Side-chain preferences of a minibinder against the chi subunit of DNA polymerase III

A phenylalanine in a proline-flanked loop, near a helical tryptophan, marked the site examined on the chi subunit of DNA polymerase III from Caldithrix abyssi. A 94-residue minibinder met this surface with its second and third helices. All structures and outcomes were computed predictions, untested by experiment.

Target sequence: MQKIIFIELPVARKEQYVTDITESLFALNKSIHIFAQKNNLVALDRLLWVRKPDSFLPHAIFQESDQENPDLLEPILLIDRPVRLTADVLILHDPLPVDQIGSYEIIIDFAELYDQNRLKDSRQRYKVFRDSGRFDLSFEKLGSFLKLIKAS

Starting binder sequence: SVSEEEKREIRKELLKLIDEAEKAVLSGDKEKMIEVHEKVRALIKKLSNREVKKLVADLIWLMAEAHKDNVKGDKEAVRRRFNEYREKVKRVLG

Co-folded model of the target and the binder:
């Protein structure tokens, strides 16, 4: 079964958290897709380059022409739609319907504790994922998640 | 298939990018590393042969790994990685 981990976010710094999670996974040699709506992709693209002065996180925004050569892509891809490409990890910066989630080892979603509407939406997504029968579901704090992936 | 003339042109451009990449990594010049990454992606888009595209794309992964070595202060490891990649380029492109 695929794993979905809901990372609890106590403050409204989601892009920074996504960048930090991405860096930690990349340090473990994981390939990563980050799903986001177009307006959020531009911010994530910039932040992945500049957030930490001593890191270099090769990434690109997915273009349709890239689909023909999947093994030629950067280890980190920003996507605004489901893709046929594979990666180790999918990070759901923005929600993606369950029927559009492809095959990944780990899927990361978020429980945004600072926003009651988004928190309610994440609980609804949890129920949909659970009822699909496709996933092992868990919640983690960011610190616990980072310890967990480093131990594996 | 790739002609010998095309291989020579690709090799010339790639060797230039390798030198730029190595200098950027050793100096810790992240903005130059990003610039090289963009040039590598542009070169890949001009290519048709899958093996050559894969070879060129390897430079992006190489820069990321060499950067980790440089942050640890291991300059010799950086130079070793780039020299190994140069030997691979010779085997594939002549």
């Amino acid at each position: 079964m695929q794993k979905i981990i809901f990372i609890e976010l106590p403050v409204a710094r989601k892009e920074q958290y996504v960048t930090d999670i991405t860096e930690s996974l990349f340090a473990l040699n994981k390939s990563i897709h980050i799903f986001a709506q177009k307006n959020n992709l531009v911010a994530l693209d910039r932040l992945l380059w500049v957030r930490k002065p001593d890191s270099f996180l090769p990434h690109a925004i997915f273009q349709e022409s890239d689909q023909e050569n999947p093994d030629l892509l950067e280890p980190i891809l920003l996507i605004d739609r489901p893709v046929r490409l594979t990666a180790d990890v999918l990070i759901l910066h923005d929600p993606l319907p369950v029927d559009q989630i492809g095959s990944y080892e780990i899927i990361i979603d978020f429980a945004e504790l600072y926003d009651q509407n988004r928190l309610k939406d994440s609980r609804q997504r949890y129920k949909v994922f659970r009822d699909s029968g496709r996933f092992d579901l868990s919640f983690e704090k960011l610190g616990s998640f980072l310890k967990l992936i480093k131990a594996s | 298939s790739v002609s010998e003339e095309e291989k020579r042109e690709i090799r010339k451009e790639l060797l230039k990018l390798i030198d730029e990449a190595e200098k950027a990594v050793l100096s810790g010049d992240k903005e130059k590393m990003i610039e090289v990454h963009e040039k590598v992606r542009a070169l890949i888009k001009k290519l048709s042969n899958r093996e050559v595209k894969k070879l060129v794309a390897d430079l992006i992964w190489l820069m990321a790994e060499a950067h980790k070595d440089n942050v640890k202060g291991d300059k010799e490891a950086v130079r070793r990685r780039f020299n190994e990649y140069r030997e691979k380029v010779k085997r594939v492109l002549g």

Each design was built on the incumbent, the best binder so far, and compared with it. Target residues are labelled as such, and all others belong to the binder.

The first design, R50I/K53R/H67W, altered helix 3. R50 had formed a salt bridge with target D71, K53 had rested on target L72, and H67 had lain along target D54, S55 and F56. Under these swaps, predicted affinity went down. W67 retained the histidine's contacts, and I50 lay against target D71 while R53 took over the salt bridge. Moving that charge pair or enlarging position 67 may have been costly, but the effects could not be separated.

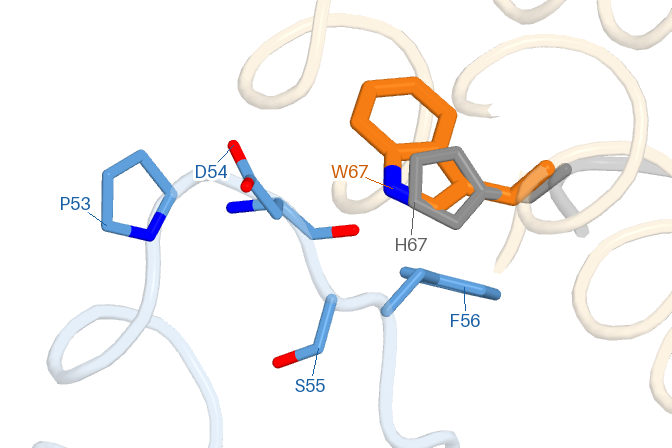
H67W beside target P53, D54, S55 and F56, with the old side chain gray, the new one orange and target residues blue. These views use one predicted model apiece and draw its polar contacts as dashes; the discussion ignores those that don't recur across predictions.

R50F changed only the arginine paired with target D71. The affinity computed for it trailed that of the incumbent. F50 merely grazed target L73, suggesting that a salt bridge had been surrendered for little hydrophobic burial.

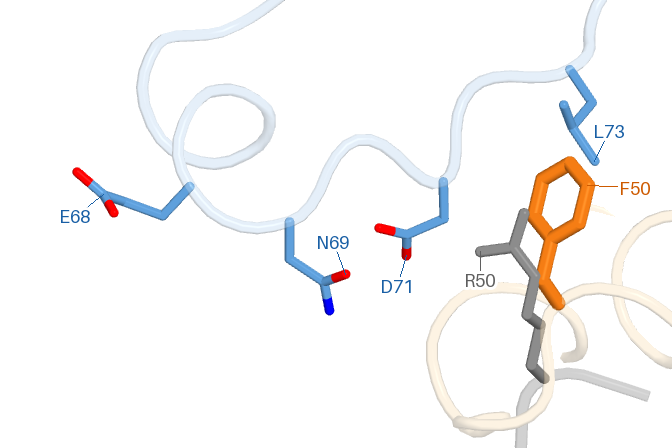
R50F with target E68, N69, D71 and L73.

H67N replaced the histidine that lined the target D54–F56 loop and hydrogen-bonded to the backbone of target D54. Predicted binding stayed about level, and the swap was not kept. N67 preserved that bond and the contact with target F56, so a smaller polar side chain apparently sufficed.

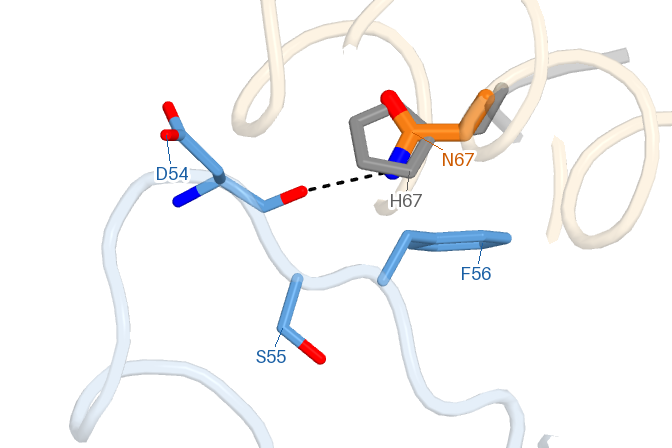
H67N with target D54, S55 and F56.

K30E reversed the charge of a helix 2 lysine that hydrogen-bonded to the backbone of target W49, K52 and S55. When it was modelled, the complex was greatly destabilized. E30 bonded instead to the backbone of target D54 and S55, close to the negative charge of that aspartate. A lysine can donate hydrogen bonds to several carbonyl oxygens, whereas a carboxylate cannot, and this loss together with the repulsion probably explained the result.

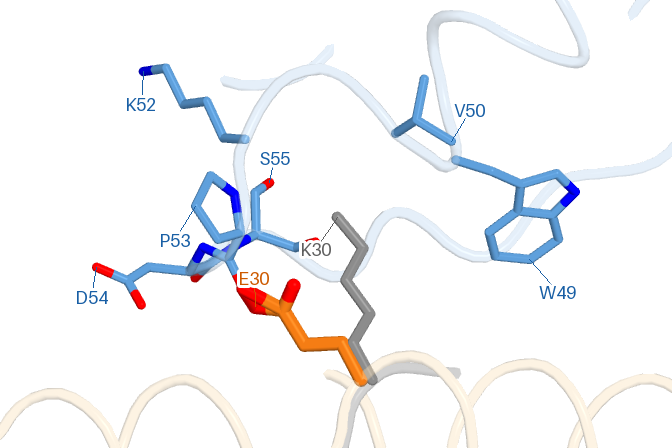
K30E with target W49, K52, D54 and S55.

K54M/E65A/H67R combined another swap of the loop-binding histidine with two at the margins of helix 3, where K54 had brushed target D71 and L72, and E65 target N29. Next to the incumbent, this variant was predicted to bind about equally well, and it was not adopted. R67 hydrogen-bonded to the backbone of target P53 and lay on target S55 and F56, while M54 and A65 made little or no contact. Position 67 again seemed to accept a different polar residue.

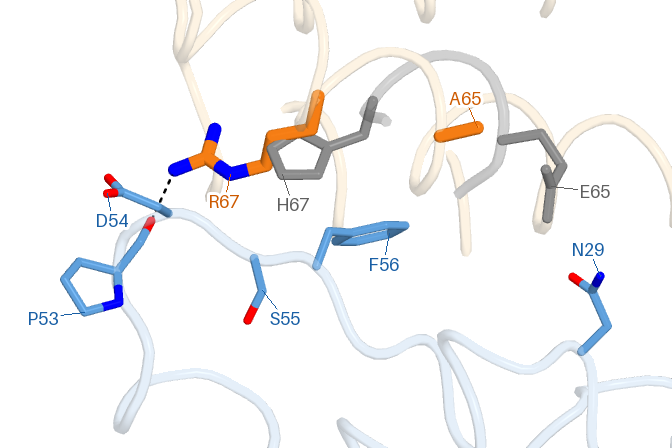
H67R and E65A with target N29, P53, S55 and F56.

K45I/K53E/E65S removed a helix 2 lysine bonded to target Q63, the lysine resting on target L72, and the marginal E65. Predicted binding of this mutant was diminished. I45 scarcely reached target D66 and N69, S65 had no lasting partner, and E53 sat near the like charge of target D71. Losing two lysines beside an acidic loop was a plausible cause, although no swap was isolated.

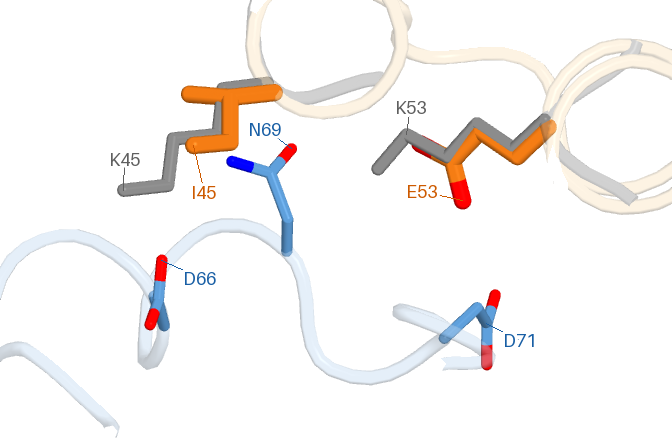
K53E and K45I with target D66, N69 and D71, the old binder overlaid on the new pose.

I60L changed the shape of a helix 3 residue that lay against target P58. Under this swap, predicted affinity went up, and the design became the incumbent. L60 reached both target P58 and P75, and H37 gained contact with target P58 and a hydrogen bond to the backbone of target H59. Branching farther from the main chain probably let leucine fit better between the prolines.

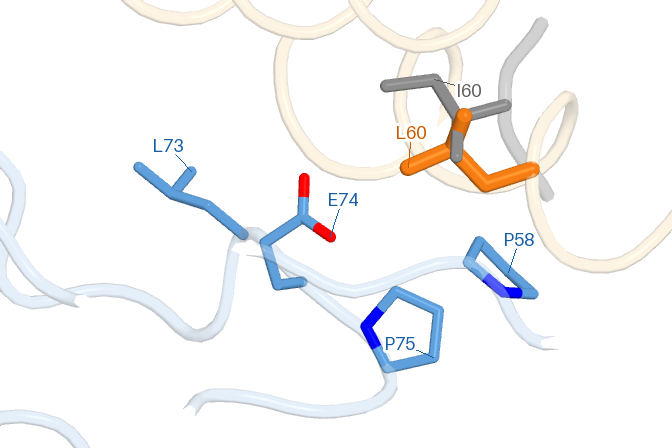
I60L with target P58, L73, E74 and P75.

V36E/L60F/E84K enlarged that leucine and changed two residues, in helices 2 and 4, with no persistent target contact. The computed affinity exceeded that of the incumbent, and all three swaps were carried forward. F60 spread across target P58, L73, E74 and P75, while E36 and K84 remained outside the interface. The broader packing of the ring was the likeliest explanation, but indirect contributions from the other two could not be excluded.

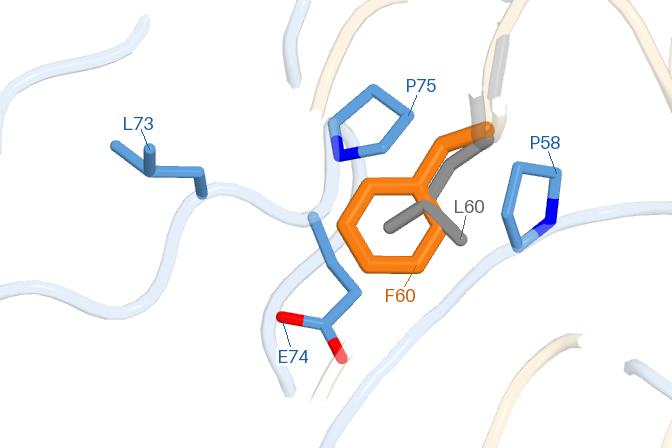
L60F with target P58, L73, E74 and P75.

F60Y added a hydroxyl to the ring covering those four target residues. Predicted binding was essentially unchanged, so phenylalanine stayed. Y60 kept the same packing and added a hydrogen bond to target E74. That bond may only have repaid the cost of removing water from the polar groups.

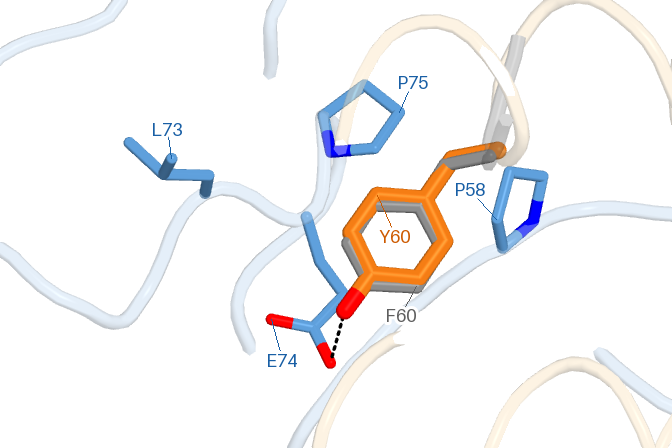
F60Y with target P58, L73, E74 and P75.

H37Y replaced a helix 2 histidine that touched target W49, P58 and E74 and hydrogen-bonded to both target E74 and the backbone of target H59. In the model, the complex was destabilized. Y37 kept both bonds, but F60 lost contact with target L73 and E74, and R41 lost its own bond to target H59. The larger ring seemed to disturb its neighbours.

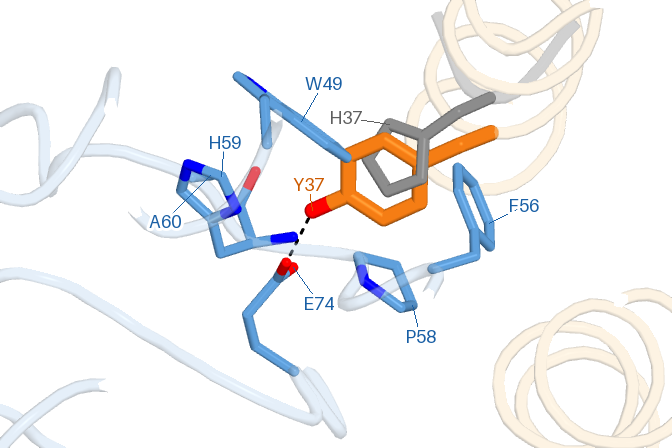
H37Y with target W49, P58, H59 and E74.

W61I shrank a helix 3 tryptophan that lay on target F26, N29 and P75. The variant was predicted to bind better than the incumbent and replaced it. I61 touched only target F26 and P75; elsewhere, I34 gained target F56 and F60 lost target P75. A compact aliphatic group may have let the helices settle more comfortably, although the contacts gave no clear explanation.

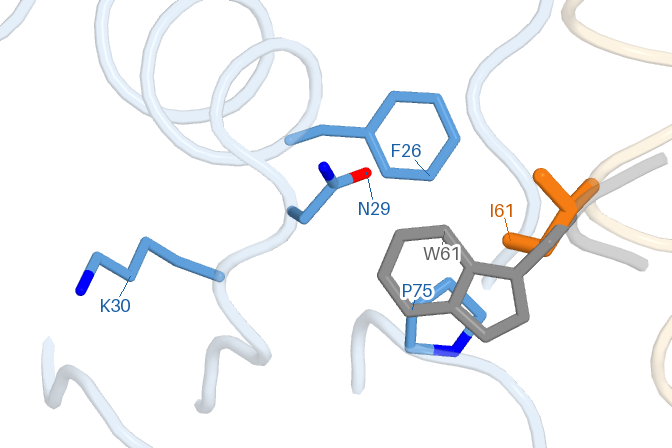
W61I with target F26, N29 and P75.

E31D/K53N/K68H altered three residues that by then formed salt bridges: E31 in helix 2 with target R46, K53 with target D71, and K68 in helix 3 with target E23. Computed binding of the mutant was weakened. D31 kept its bridge, but N53 only skimmed target D71, and H68 target D54. The loss of the two lysine charge pairs was the probable cost.

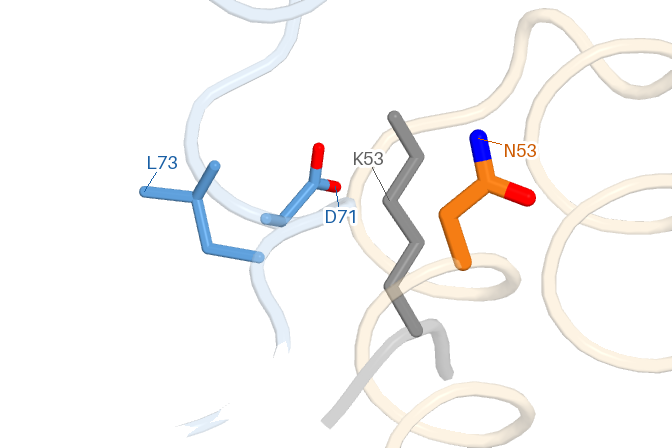
K53N with target D71 and L73.

I34W/H67W/K68Y introduced three large aromatics. I34, in helix 2, had rested on target W49 and F56, H67 had lined the target P53–F56 loop, and K68 had paired with target E23. Under these swaps, predicted affinity fell sharply. W34 touched only target W49, W67 lost target D54 while keeping its backbone bond, and Y68 formed no salt bridge. Crowding around the loop and the missing charge pair could both have contributed.

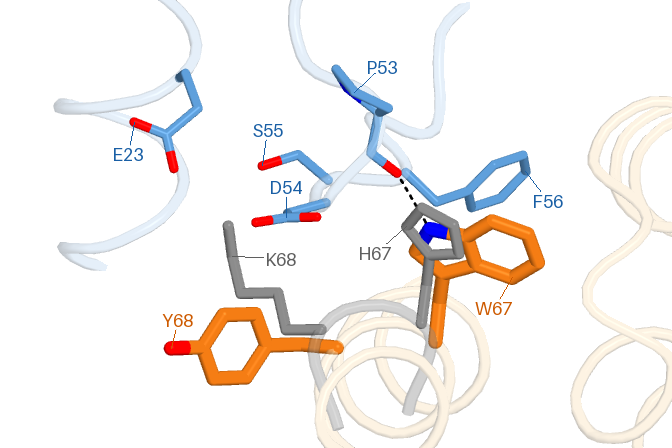
H67W and K68Y with target E23, P53, D54, S55 and F56.

K30F/M33V/A57K replaced the backbone-binding lysine, a helix 2 methionine on target F56, and a helix 3 alanine on target L73. The modelled affinity trailed far behind that of the incumbent. F30 lay against target W49, P53 and F56 without hydrogen bonds, V33 still touched target F56, and K57 reached target L72 and the backbone of target D71. As with K30E, losing the lysine's bonds was a likely cause, though here the other swaps may have added to it.

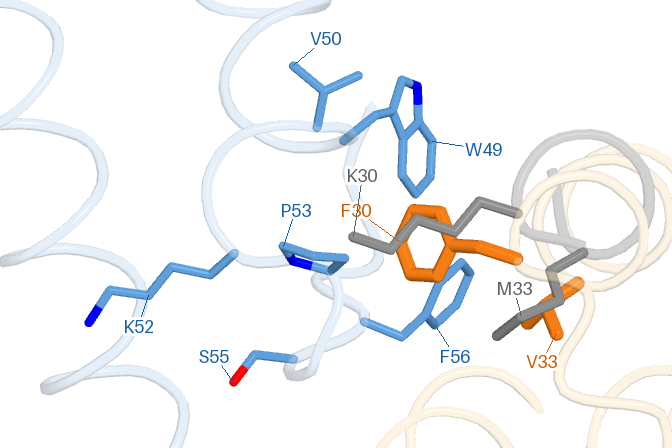
K30F and M33V with target W49, K52, P53, S55 and F56.

E31R/R50N/M63S reversed the charge paired with target R46 and changed two helix 3 residues, R50 and M63, then in only glancing contact with target L73 and F56, respectively. Predicted binding went down. R31 and S63 had no stable partner, and N50 lay against target D71. The broken salt bridge offered the simplest explanation, though it was not tested alone.

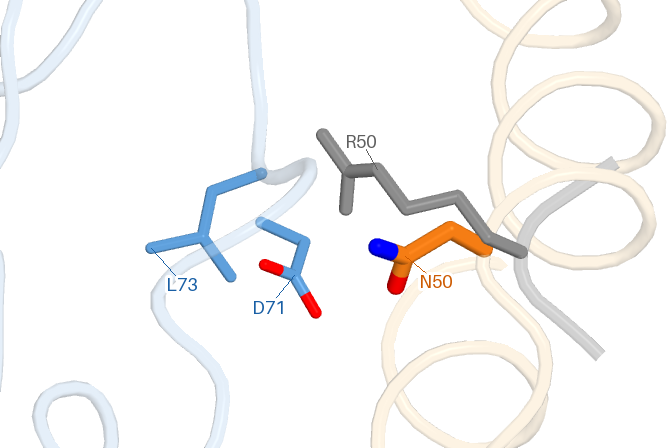
R50N with target D71 and L73.

H37A/K53H/A64I changed the histidine bonded to target H59 and E74, the lysine paired with target D71, and a helix 3 alanine against target F26 and P58. When it was modelled, the complex was severely destabilized. No reliable binding arrangement emerged, so new contacts could not be assigned. Lost polar bonds and added bulk at position 64 were both possible causes.

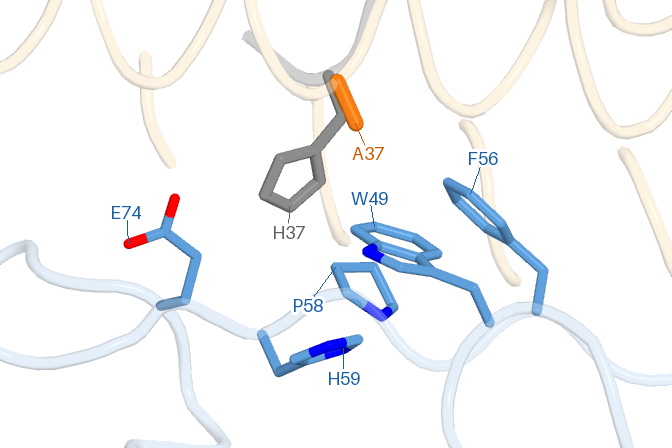
H37A with target W49, F56, P58, H59 and E74.

The best design overall was the incumbent established by W61I, which differed from the start by V36E/I60F/W61I/E84K. It was predicted to bind far better than the starting binder, with a confidently modelled interface.

Final binder sequence: SVSEEEKREIRKELLKLIDEAEKAVLSGDKEKMIEEHEKVRALIKKLSNREVKKLVADLFILMAEAHKDNVKGDKEAVRRRFNKYREKVKRVLG

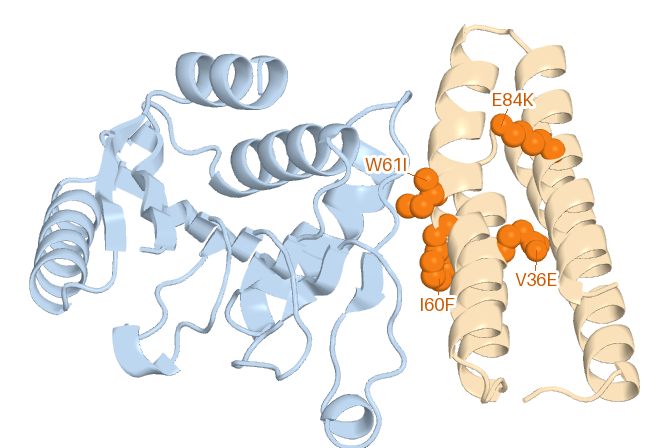
The final complex, with the target pale blue, the binder pale orange and side chains that differ from the start as orange spheres.

The predictions favored a hydrophobic centre framed by well-placed polar groups. On helix 3, they favored phenylalanine or tyrosine at position 60, over target P58, L73 and E74, and isoleucine rather than tryptophan at 61, against target F26 and P75. On helix 2, they favored lysine at 30 for the backbone of target W49, K52 and S55, and histidine over tyrosine at 37 for target H59 and E74. Position 67 accepted histidine, asparagine or arginine, each bonding to the loop backbone.

The best model also placed M33 and I34 on target F56, kept small alanines at 57 and 64, and paired E31, R41, K45, K53 and K68 with target R46, E74, D66, D71 and E23, respectively, although none of these binder residues was varied alone. The predictions argued against acidic residues facing target D54 or D71, against trading the charge of K30 or R50 for an aromatic ring, and, less directly, against tryptophans at 34 and 67 beside target F56.